The site on this DUF86 domain-containing protein posed a problem of mixed chemistry: its largely helical surface set nonpolar side chains among acidic and basic ones, so a binder had to cover the former without stranding charges away from water.

Target sequence: MKRSIDLFISDILENVVLIEESTSKIKKEGLSSDRDLRDATVRRLEIIGEAVKNIPDSFRKLYPNVSWRKIAGFRDIVIHAYFRIDTDIIWNVIKEDIPDLKRKILKIKQDLEK

Starting 68-residue minibinder: MTPQQRRDVERAATAVVEKVEADEDEDESEEEREREIAALFAELDRLLEAAGGGDFEIFRFFLSYVNQ

The predicted pose of the binder on its target:
């Protein structure tokens, strides 16, 4: 078991859970009206993408159902284009991509704990 | 934004997205990759500025591209 991969998988899971916990009881308008929550969510997406970039391609290939390239791309887009990202797009990522990623990361974490 | 300006912007945005999605090249250092990505974003920004500022949303463009 690779200890550094374990840490990156845990970082992904932690940040996915934080996004879900902080946004589970709001509507999109709640994200629009709360700058601190929006900024925190975007930072968590960046952390998730950075963690994915640190996972070796050989490991990623064991889990081809994960959209590794899309998730890694969140980091690059956030860093270079934050001021061009609107709330509607952040909301769609939260509602469409995050639950799917969480389910898949939980499976990976379970596999690593064997 | 004129039709030509839009075509130029979309070409630059495609270059950004393709570099961001590219498999990492073992001969390319992380520093080299970050410099190239930054340069591609800088070119996109120059084209948007010349076109009068942006109604172009790069994150939406990226998500549309990767979901093909």
């Amino acid at each position: 078991m690779k200890r550094s991969i374990d840490l990156f998988i845990s970082d992904i899971l932690e940040n996915v859970v934080l996004i879900e916990e902080s946004t589970s009881k709001i509507k999109k308008e709640g994200l629009s009206s709360d700058r601190d929550l929006r900024d925190a969510t975007v930072r968590r997406l960046e952390i998730i993408g950075e963690a994915v970039k640190n996972i070796p391609d050989s490991f990623r290939k064991l889990y081809p159902n994960v959209s590794w390239r899309k998730i890694a791309g969140f980091r690059d887009i956030v860093i270079h284009a934050y001021f061009r990202i609107d709330t509607d797009i952040i909301w769609n990522v939260i509602k469409e991509d995050i639950p799917d990623l969480k389910r898949k990361i939980l499976k990976i974490k379970q596999d690593l704990e064997k | 934004m004129t039709p030509q300006q839009r075509r130029d912007v979309e070409r630059a945005a495609t270059a950004v997205v393709e570099k961001v999605e590219a498999d990492e090249d073992e001969d390319e250092s992380e520093e080299e990759r970050e410099r190239e990505i930054a340069a591609l974003f800088a070119e996109l920004d120059r084209l948007l500025e010349a076109a009068g500022g942006g109604d172009f949303e790069i994150f939406r463009f990226f998500l549309s591209y990767v979901n093909q």

All structures and binding effects described here were computed, not measured.

The first trial made the mutation L63F in binder helix 3, where leucine lay against target K70. The predicted verdict was reduced binding, and the starting design was retained. The variant could not be placed reliably, so its contacts offered no explanation.

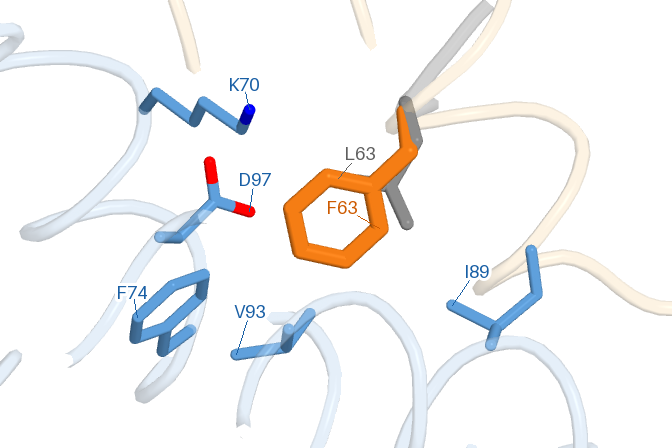
L63F, with the old side chain in gray, the new one in orange, and target K70, F74, I89, V93 and D97 in blue. The close-ups each come from a single predicted structure, whose polar contacts are dashed; the text counts only contacts that most of the models share.

Trial 2 tested F62Y, at a helix 3 ring resting on target K70, G73 and I77. Modelled engagement with the target faded. No dependable pose emerged, but the added hydroxyl may have been hard to accommodate against a mostly nonpolar patch.

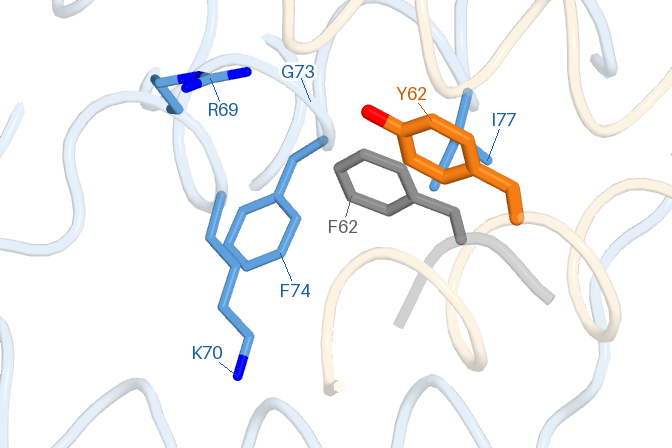
F62Y beside target K70, G73, F74 and I77.

Trial 3 introduced N67D in helix 3, where asparagine hydrogen-bonded to target K70. Predicted binding improved greatly, and the variant became the best design so far. The aspartate formed a salt bridge with that lysine, suggesting a benefit from complementary charge. Elsewhere, binder A22 gained a backbone hydrogen bond to target R69, and binder E57 settled against target I85.

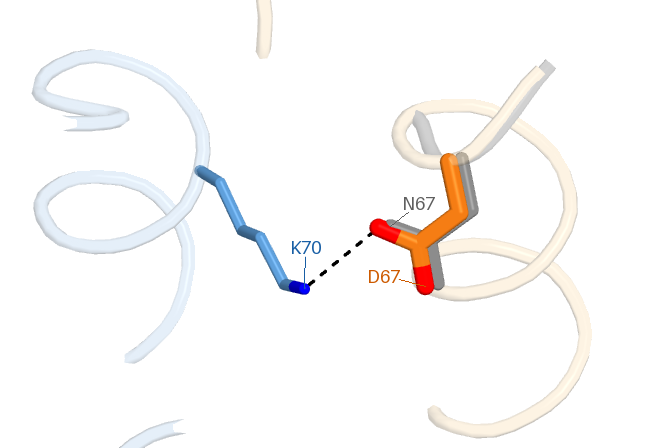
N67D beside target K70.

In trial 4, I58V shortened a helix 3 side chain that contacted target I77. The computed effect was strongly unfavorable. Valine only grazed target A81 and R84, and binder V20, E21 and A22 lost contacts with target G73 or R69. The extra carbon of isoleucine probably helped seat the wider interface.

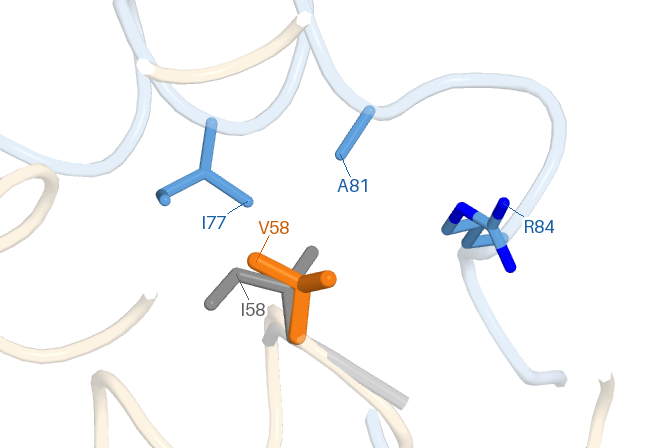
I58V with target I77, A81 and R84.

Trial 5 altered the binder by F62S, removing the ring that covered target K70, G73 and I77. The predicted grip loosened sharply. The binding geometry was uncertain, although a small polar serine would plausibly leave this patch uncovered.

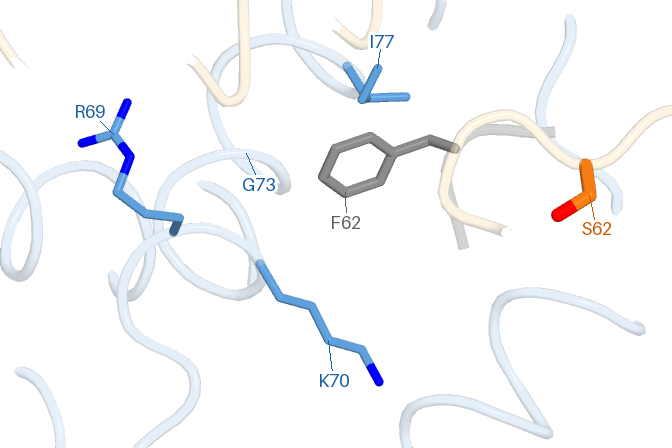
F62S, laid onto the earlier design's pose, with target R69, K70, G73 and I77.

Trial 6 combined E57I and D67E. The loop glutamate had touched target R84, I85 and D86 and hydrogen-bonded to the D86 backbone, while the aspartate had paired with target K70. The computed verdict was greatly reduced binding. Either a lost hydrogen bond or an overlong acid could have contributed, but with two mutations and no trustworthy pose, the cause remained open.

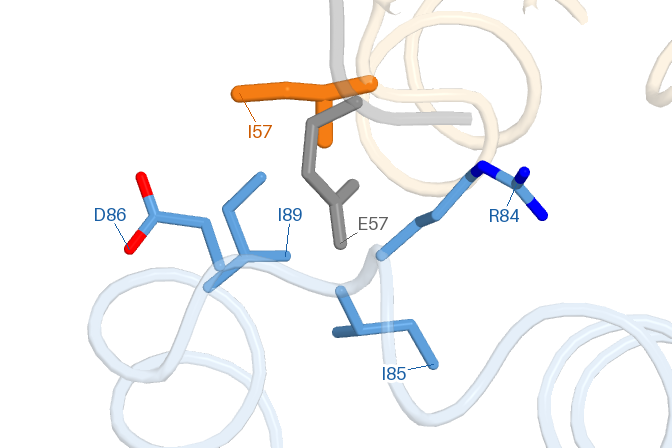
E57I with target R84, I85, D86 and I89.

Trial 7 made E57N alone, replacing the same glutamate alongside target R84, I85 and D86. Engagement was predicted to intensify, and the mutation was carried forward with N67D. Asparagine hydrogen-bonded to the backbone of target R84. Binder F59 also reached target V78 and A81, and binder V20 reached target I77, although binder A22 lost its hydrogen bond. A neutral amide may have suited this spot by bonding to backbone without repelling target D86.

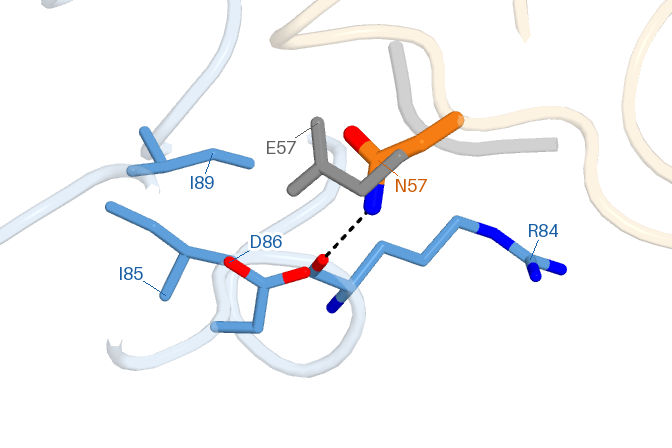
E57N with target R84, I85, D86 and I89.

Trial 8 tested F59D in helix 3, where the ring nestled among target F74, I77, V78, A81, R84, I85 and I89. Predicted binding was far weaker than for the best design so far. Aspartate retained contact with target I89 and hydrogen-bonded to the target D86 backbone, while binder N57 lost its hydrogen bond. The new polar contact apparently could not replace broad hydrophobic packing.

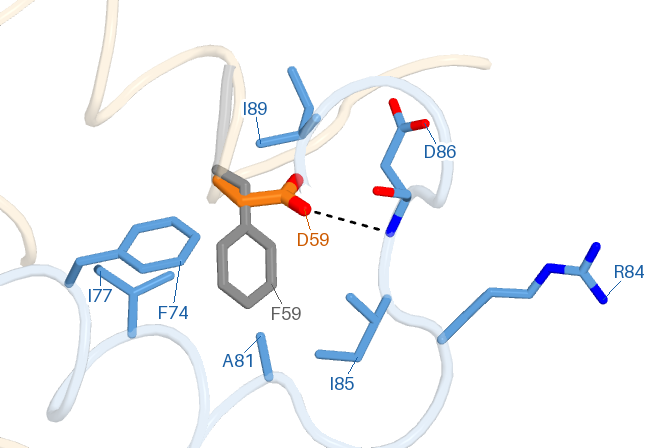
F59D among target F74, I77, I85, D86 and I89.

Trial 9 paired D45N, at a helix 2 salt bridge to target R84, with V66E, at a helix 3 contact with target K70. The modelled effect was highly unfavorable. Asparagine scarcely reached the arginine, glutamate found no stable partner, and binder D67 lost its bridge to the lysine. The broken charge pairs were a plausible cause, though neither mutation was tested alone.

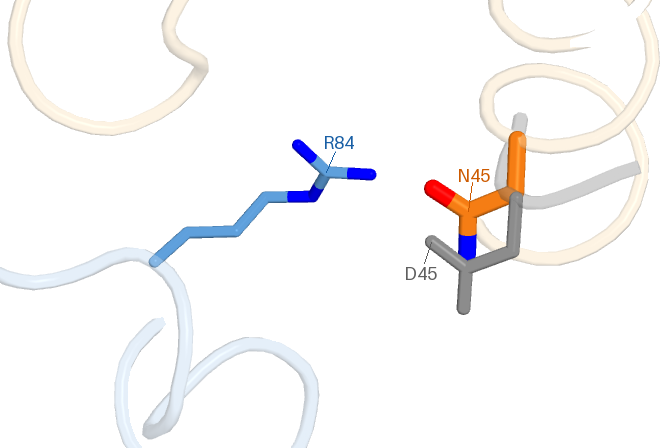
D45N beside target R84.

Trial 10 introduced A38V and L48Y in helix 2, where the original residues only brushed target H80 and R84, respectively. The predicted grip stayed about as it was, and neither mutation was kept. Valine remained marginal, whereas tyrosine lay against target R84, suggesting that extra packing at this edge offered little.

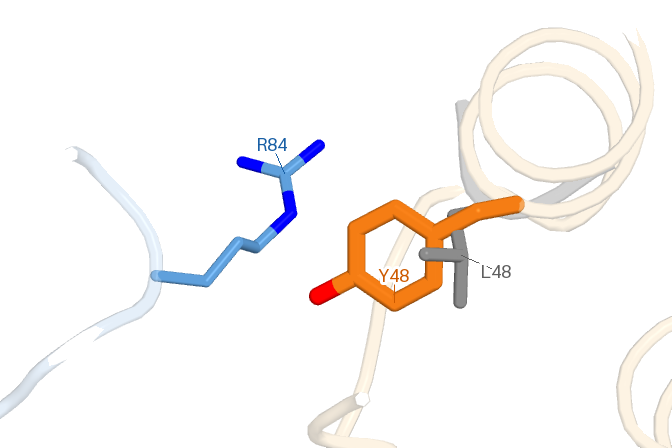
L48Y beside target R84.

In trial 11, F41W enlarged a helix 2 ring that contacted target I77 and H80. The predicted verdict was much reduced binding. Tryptophan kept both partners, and binder D45 gained a hydrogen bond to target H80. However, binder V20 left target I77, and binder R33 lost its salt bridge to target D76. The larger ring may have displaced neighboring parts of the binder.

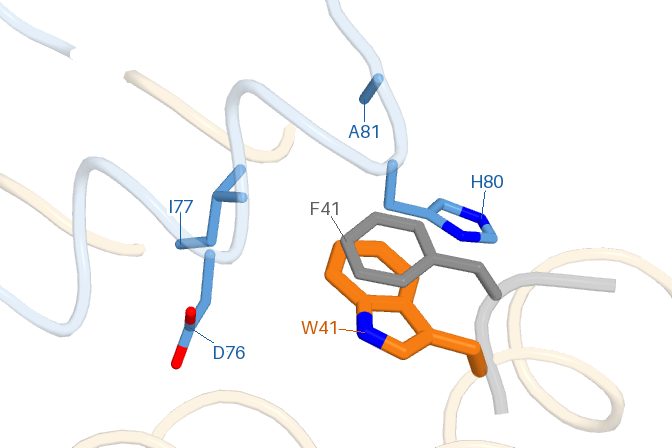
F41W with target D76, I77, H80 and A81.

Trial 12 made F59L, replacing the ring in the pocket lined by target F74, I77, V78, I85 and I89. Modelled engagement faded. Leucine still met target F74, I77 and I89 but missed the rest of the pocket, and binder L63 lost contact with target F74. Hydrophobicity alone seemed insufficient without the reach of the ring.

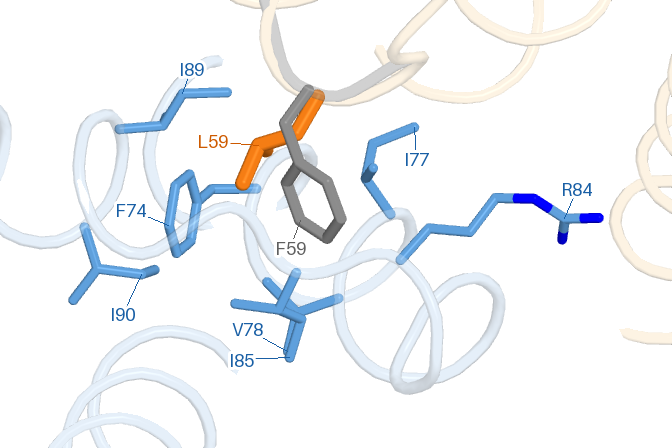
F59L among target F74, I77, V78, I85 and I89.

Trial 13 tested F59W in that same target pocket. Computed binding weakened greatly relative to the best design so far. Tryptophan preserved much of the packing but missed target A81 and R84, and binder V20 separated from target I77. Together with the aspartate and leucine results, this suggested a pocket matched to the shape of phenylalanine.

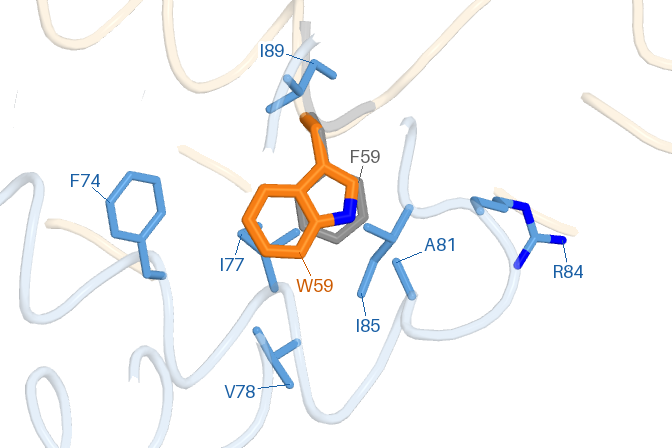
F59W among target F74, I77, V78, A81, R84, I85 and I89.

Trial 14 combined E21L and L63F. The helix 1 glutamate had lain against target R69 and hydrogen-bonded to it through the backbone, while the leucine had touched target F74. The predicted grip tightened, and both mutations were carried forward. Binder L21 kept the packing without the hydrogen bond, and binder F63 spanned target K70, F74 and V93. Broader nonpolar contact may have helped, but L63F alone had been unfavorable in the starting design. The gain could therefore have come from E21L, or from a ring that fitted only in the changed background.

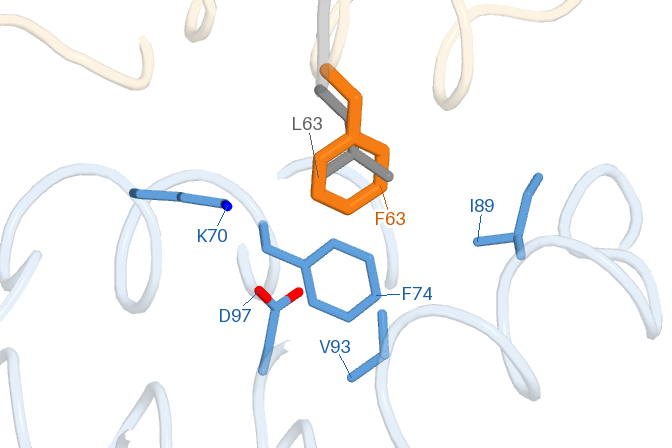
L63F with target K70, F74, I89, V93 and D97.

In trial 15, D23E lengthened a loop acid that formed a salt bridge with target R69. The predicted verdict was essentially unchanged binding, and aspartate was retained. Glutamate kept the bridge and added packing on the arginine. That gain may have been offset as binder D45 lost its bridge to target R84 and binder R60 left target I89.

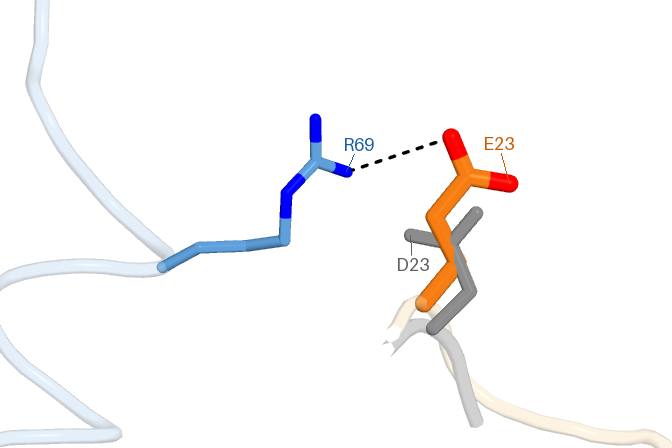
D23E beside target R69.

Trial 16 paired E24D, at a loop residue that skimmed target K53 and R60, with F41W, at the ring on target I77 and H80. Modelled engagement fell steeply. Aspartate only grazed target R60, while tryptophan kept the ring's partners and added target A81. These contacts did not explain the loss, although trial 11 made F41W the likelier cause.

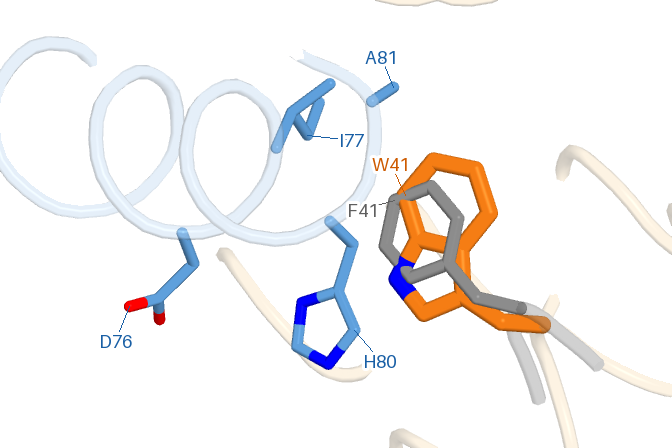
F41W with target D76, I77, H80 and A81.

The best design overall came from trial 14 and carried E21L, E57N, L63F and N67D. It was predicted to bind far better than the starting design, with a confidently modelled interface.

Final sequence: MTPQQRRDVERAATAVVEKVLADEDEDESEEEREREIAALFAELDRLLEAAGGGDFNIFRFFFSYVDQ

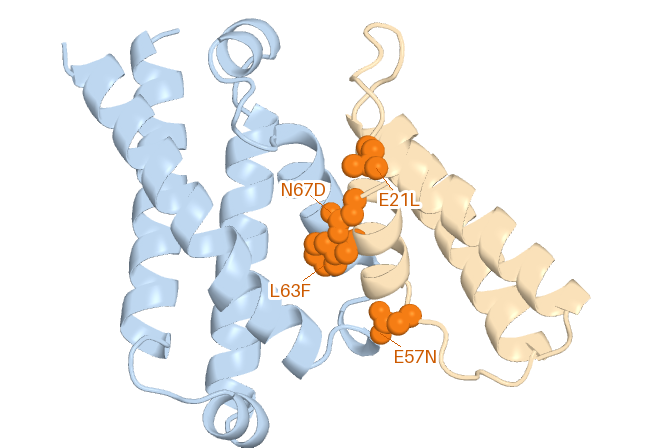
The final complex, with the target in pale blue, the binder in pale orange, and side chains that differ from the start as orange spheres.

The predictions favored a closely fitted hydrophobic core centered on target F74 and I77. On the binder, this meant phenylalanine at 41, 59 and 62 and isoleucine at 58, supported by V20 and V66. Binder L21 and F63 were favored when introduced together, against target R69 and the target's K70, F74 and V93 patch, respectively.

Around that core, the predictions favored a neutral amide at binder 57, next to the target backbone, and retained acids at binder 23 and 45, facing target R69 and R84. Aspartate at binder 67 gave the largest predicted gain, although its salt bridge to target K70 was not evident in the final model. The changes to avoid were shrinking binder 58 or 59, adding polarity at 59 or 62, and enlarging 41 or 59 to tryptophan.